The target is an AsnC family transcriptional regulator from Streptomycetaceae, or possibly one domain of it: MSDSVALDPVDLHILRLLQNDARTTYRDLAAAVGVAPSTCLDRVARLRRSGVILGQQLRLDPAKLGRGLEAMLLVQVRPHRRDLIDPFVERIRGLPETRALFHLTGPDDFLVQVAVTGTGDLQRLVVDEFTARPEVARVETRLIFQQWDCGPLLPPG

The starting design is a helical minibinder of 84 residues: GLEERKELFEKVQKLFDSVIKQNIFSPKVMSKDERKEFDSLMLRFAQLGKENKGKVFENEEFYRVTKKIYKRMVKIERRFKELQ

The site includes a target helix carrying T119, L122 and Q123, a strand from V139 to L143, and the following loop with F145, Q146 and W148. Target G68 and L69 lie alongside. The binder's first helix sets F16 and I20 between the target's helix and strand, while its second runs from target T119 toward Q146. Binder F9, F45, V56 and F62 gather around target F145.

All structures and effects on binding here come from computation, not measurement. Each step mutates the best design so far, called the parent.

## Step 1: position 38

What happens when F38→S removes an aromatic ring from the binder's second helix? Predicted binding is essentially unchanged, and the parent stays. F38 rests against target T119, whereas serine finds no lasting partner. Contacts shift elsewhere, with binder I20 moving from target L122 and T141 to V126, so the ring seems dispensable in this setting.

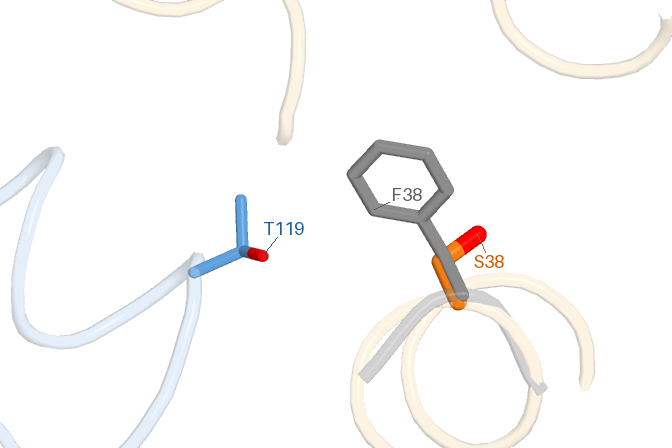
F38→S beside target T119, with the old side chain gray, the new one orange and target residues blue. Here and below, any dashes link polar atoms that lie close in one sampled model; the text goes by what most predictions agree on, which may be fewer bonds.

## Step 2: positions 16, 42 and 46

How does the binder fare with F16→N in its first helix and M42→G and A46→D in its second? Predicted binding is sharply reduced, and the mutations are dropped. In the parent, F16 nestles among target T119, L122, T141 and L143, M42 meets T119, and A46 grazes G68 and L69. The variant cannot be placed reliably. Lost hydrophobic surface is a plausible cause, though no single mutation can be blamed.

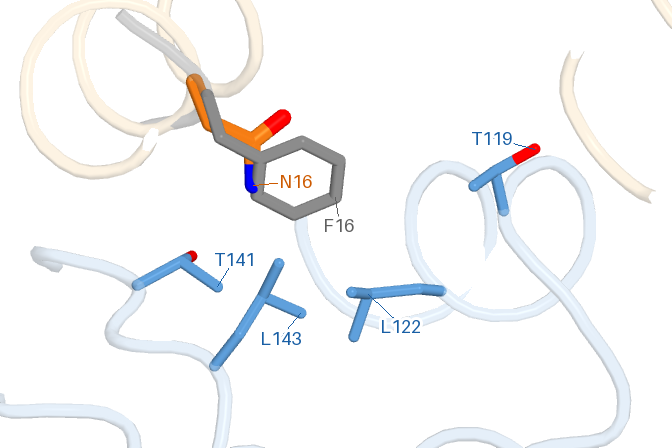
F16→N, laid onto the parent's pose, among target T119, L122, T141 and L143.

## Step 3: positions 20, 23 and 42

What about I20→Q in the first helix, N23→Q in the following loop, and M42→S? The set is predicted to be tolerated, but does not replace the parent. Q20 keeps isoleucine's contact with target L122 and hydrogen-bonds to T141. Binder residue 23 still only brushes target Q123, and S42 hardly reaches target T119. The new polar bond may offset some lost packing.

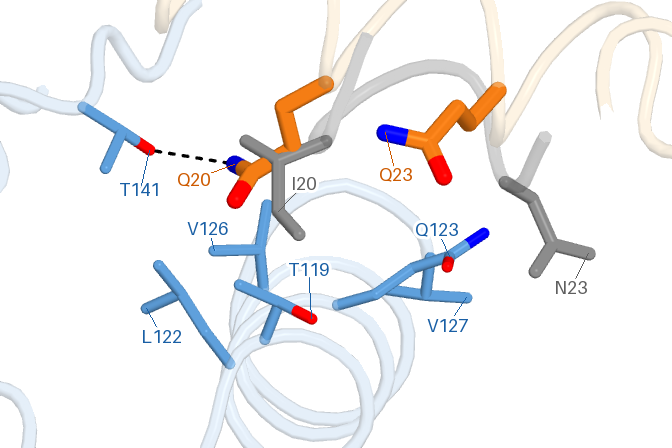
I20→Q and N23→Q near target L122, Q123 and T141.

## Step 4: positions 49 and 53

Where do G49→I, late in the second helix, and K53→N, in the next loop, leave the design? It ranks lower and is set aside. In the parent, the G49 backbone hydrogen-bonds to target Q146, while K53 lies along target Q146 and W148 and bonds to the Q147 backbone. Isoleucine may crowd a close approach, but the variant's placement is too uncertain to tell.

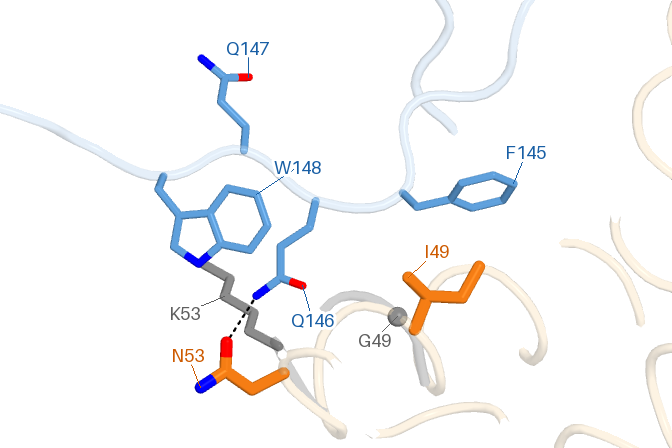
K53→N and G49→I beside target F145, Q146, Q147 and W148.

## Step 5: positions 23 and 53

What do two loop serines, N23→S and K53→S, do? The variant scores about level with the parent, which is retained. S23 remains at the fringe of target Q123. Binder S53 gives up the bond to target Q147 but hydrogen-bonds to Q146 and W148 and stays against W148, suggesting that a long, charged side chain is unnecessary here.

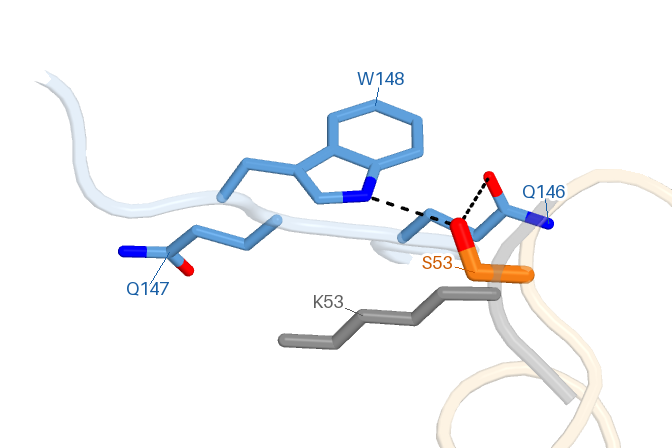
K53→S beside target Q146, Q147 and W148.

## Step 6: positions 20 and 56

How does the calculation treat I20→N together with the loop mutation V56→F? The pair is disfavored and is not kept. The parent's I20 touches target L122, Q123 and T141, and its V56 touches target F145. No dependable arrangement emerges for the variant. Asparagine may lack the reach of the tolerated glutamine, or the new ring may be too bulky.

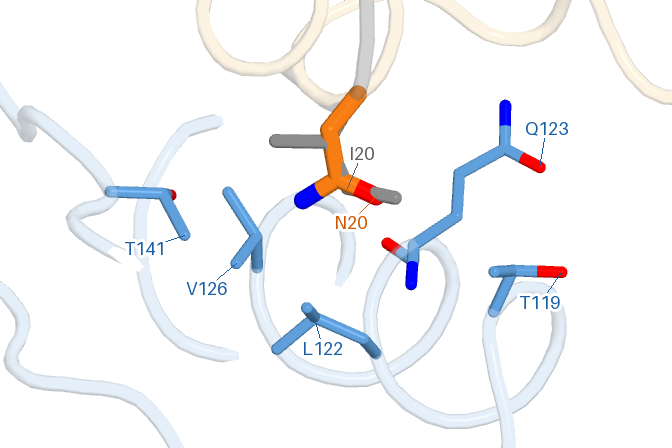
I20→N among target L122, Q123, V126 and T141.

## Step 7: position 42

What follows from M42→V alone? Predicted binding is improved, and V42 enters the parent. Methionine contacts target T119, while valine contacts both T119 and L69. Elsewhere, binder K21 picks up target V139, although binder F16 slips away from T119. A compact, branched hydrophobic side chain appears to fit this spot better than a long, flexible one.

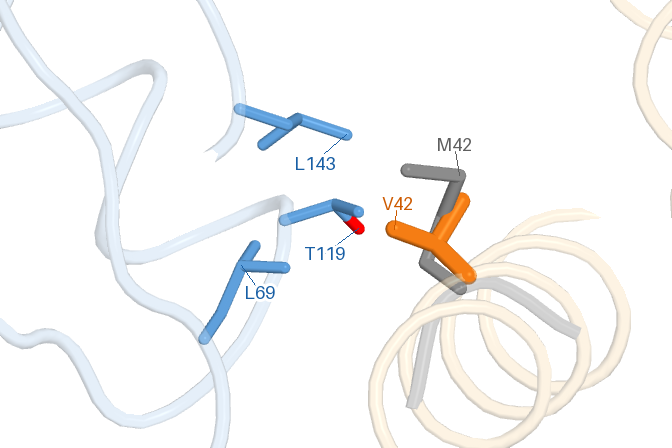
M42→V near target L69, T119 and L143.

## Step 8: positions 38 and 57

What is the effect of F38→Y combined with F57→M in a loop? The variant scores below the parent, so neither is adopted. Tyrosine leans on target T119 as phenylalanine does, and binder residue 57 has no stable target contact in either form. The contacts do not explain this result.

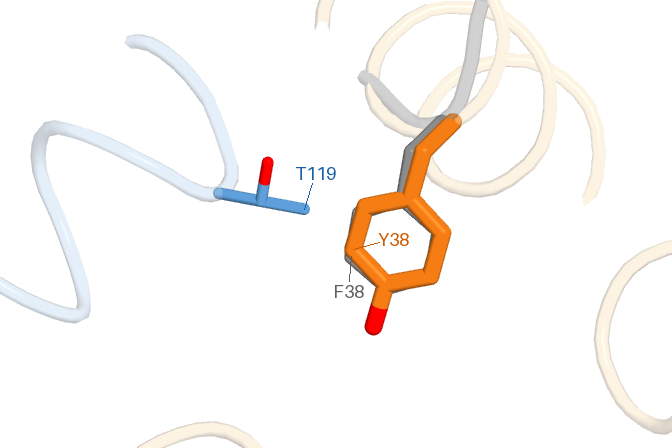
F38→Y beside target T119.

## Step 9: positions 25 and 46

How do F25→Y, in the loop after the first helix, and A46→M play out? This design ranks higher and becomes the parent. Y25 keeps the ring's contacts with target T119, G120 and Q123, and adds hydrogen bonds to T119 and the G120 backbone. M46 settles against target L69 and L143, where alanine scarcely reaches the surface. A close approach of like charges, binder D17 and target E140, also disappears. Either mutation, or both, could account for the gain.

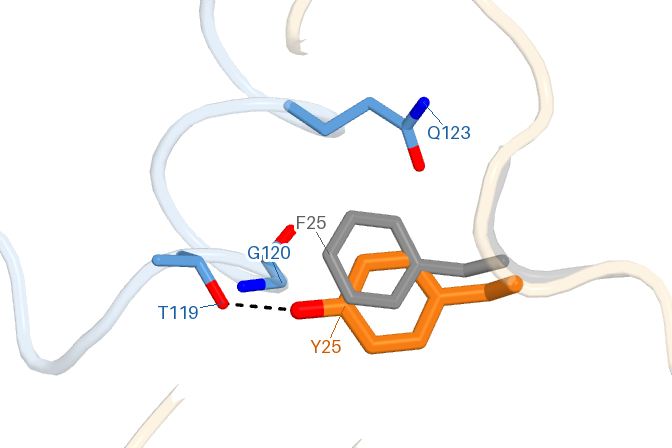
F25→Y beside target T119, G120 and Q123.

## Step 10: positions 16, 23 and 43

What comes of F16→Y, N23→G and, in the second helix, L43→F? Together they are predicted to be advantageous, and all are carried forward. Y16 stays against target L122 and L143 and hydrogen-bonds to T119, while binder Y25 loses its own bond to that threonine. F43 covers target L69 as well as G68.

The backbones of binder G23, I24 and Y25 now bond to target Q123, replacing a bond from binder Q22. Glycine's flexibility may let the loop curl around this glutamine, although no mutation is tested alone.

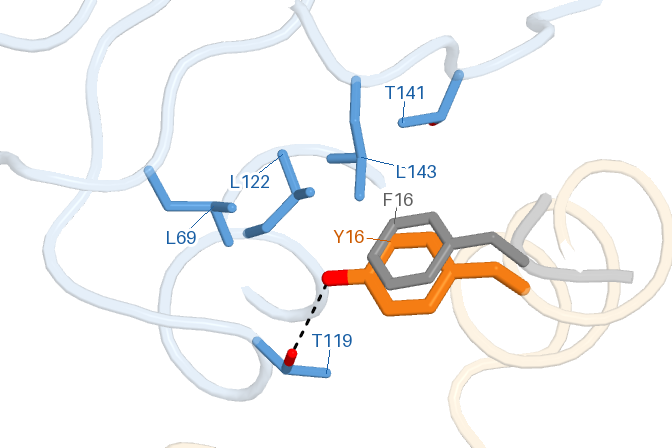
F16→Y among target L69, T119, L122, T141 and L143.

## Step 11: positions 53 and 72

And K53→P, paired with R72→L in the third helix? The calculation favors the pair, and both join the parent. By this stage K53 has no persistent target contact, whereas proline sits against target W148. Proline rings often pair well with aromatic faces, which may matter here. Binder residue 72 holds no steady contact before or after, but an indirect contribution remains possible.

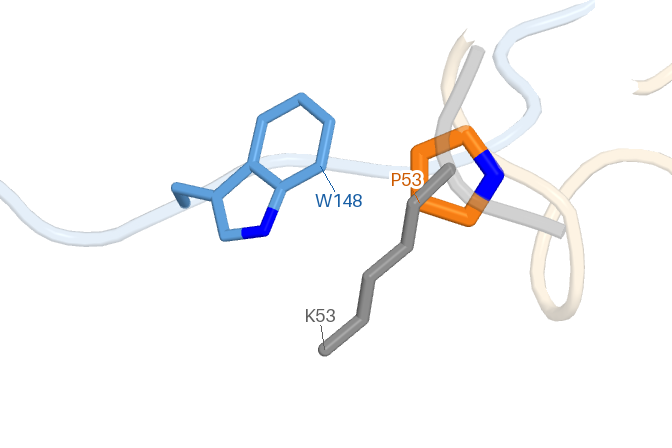
K53→P beside target W148.

## Step 12: positions 13, 17 and 45

What happens with Q13→R and D17→Y in the first helix, plus F45→S in the second? The variant scores far below the parent and is discarded. In the parent, Q13 only skims target R142, D17 meets target E140 and bonds to the T141 backbone, and F45 presses against target F145. The new complex is too uncertain to read, but losing the strand bond or the aromatic pairing could be costly.

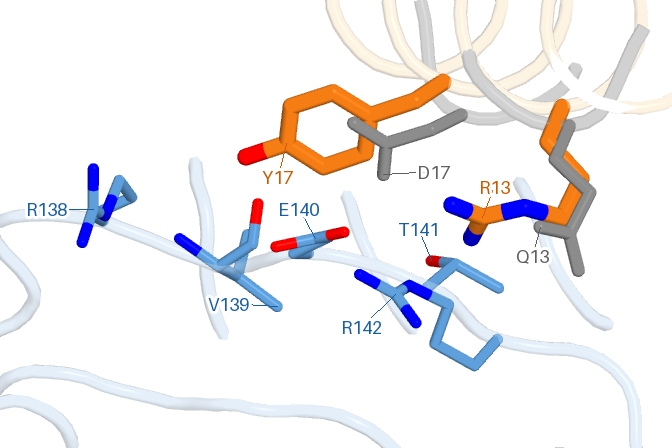
D17→Y and Q13→R, laid onto the parent's pose, along target R138 to R142.

## Step 13: positions 16, 19 and 49

How does the design respond to Y16→L and V19→L in the first helix, with G49→R? The combination is predicted to be very damaging, and the parent stands. L16 retains target L143 but loses L122 and T119, including the hydrogen bond. Binder residue 19 stays marginal to target Q123. R49 gains contact with target F145, yet binder M46 parts from target I144 and binder P53 from target W148. An underfilled pocket around binder position 16 and crowding at 49 are both possible causes.

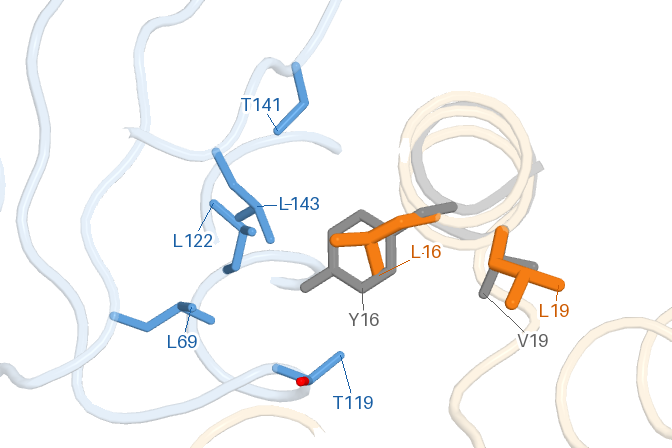
Y16→L and V19→L near target T119, L122, T141 and L143.

## Step 14: position 46

What if M46→Q puts in a polar side chain of similar length? Predicted binding is reduced, so methionine remains. M46 spans target L69, L143, I144 and F145. Glutamine keeps the packing with L69 alone and hydrogen-bonds to the backbones of target E70 and I144, while binder K50 trades target Q146 for a salt bridge with E70. These polar gains apparently fail to repay the lost hydrophobic coverage.

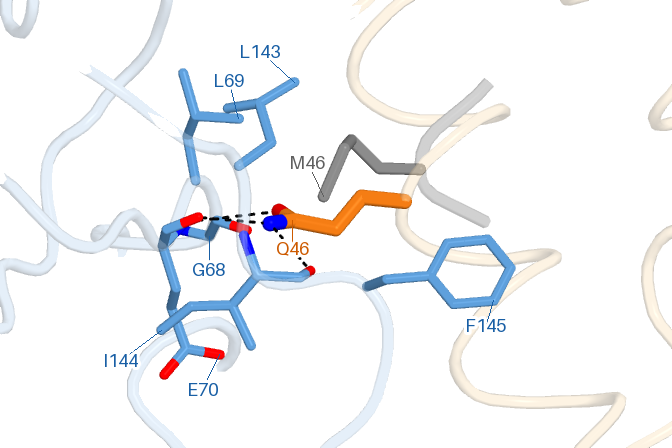
M46→Q among target L69, E70, L143, I144 and F145.

## Step 15: position 24

Where does the loop mutation I24→T rank? It ranks lower than the parent and is not kept. Residue 24 bonds to target Q123 through its backbone either way, but binder G23 loses its bond to that glutamine. Isoleucine may therefore help by holding the loop in shape.

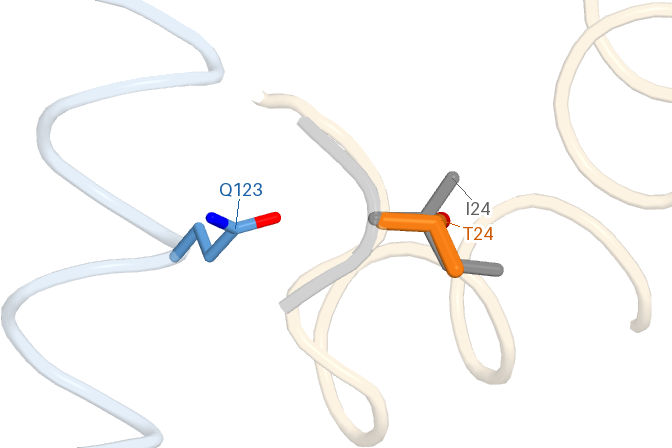
I24→T beside target Q123.

## Step 16: positions 24 and 38

What results from I24→R with F38→M? The pair is strongly disfavored, leaving the parent in place. R24 preserves the backbone bond to target Q123, but the bond from binder G23 is lost again. M38 makes only glancing contact with target T119, though binder D39 gains a bond to that residue's backbone. The echo of I24→T suggests a disturbed loop, but the two mutations cannot be separated.

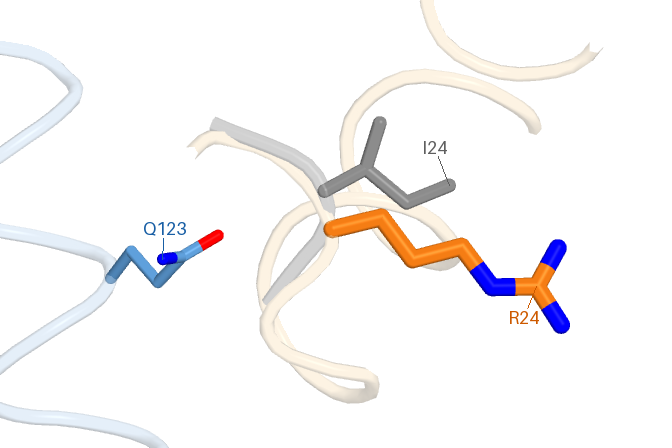
I24→R beside target Q123.

## The resulting design

The best design comes from step 11 and ranks far above the start, with a confidently predicted interface. It carries F16→Y, N23→G, F25→Y, M42→V, L43→F, A46→M, K53→P and R72→L.

Its sequence is: GLEERKELFEKVQKLYDSVIKQGIYSPKVMSKDERKEFDSLVFRFMQLGKENPGKVFENEEFYRVTKKIYKLMVKIERRFKELQ

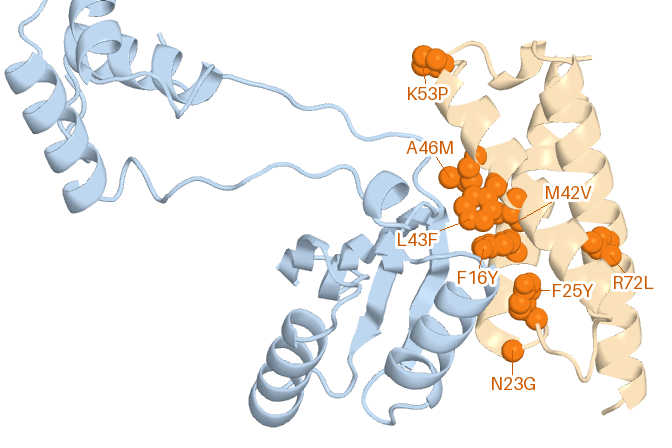
The whole final complex, with the target pale blue, the binder pale orange and side chains that differ from the start as orange spheres.

## What this target wants

At the target helix, the predictions favor binder tyrosines at 16 and 25. Y16 lies against target L122 and L143 while bonding to T119, and Y25 covers target T119 and G120. They also favor a loop with G23 and I24 that offers its backbone to target Q123. Along the target strand, binder D17 and K21 supply hydrogen bonds to the backbone.

Around target L69, the calculation prefers hydrophobic side chains, with compact valine at binder 42 and long methionine at 46, each supported by a single-mutation comparison. Binder F9, F45 and F62 surround target F145, and binder P53 meets target W148. The tyrosines, glycine and proline all arrive with other mutations, so their individual value is less certain.

The predictions argue against replacing binder I24 with a polar residue or trading the packing of M46 for hydrogen bonds. Combined mutations also caution against losing the ring at 16, enlarging G49, or changing Q13, D17 and F45 together. Serine at 38 or 53 and glutamine at 20 are tolerated in the starting background, but bring no predicted gain in the variants tried.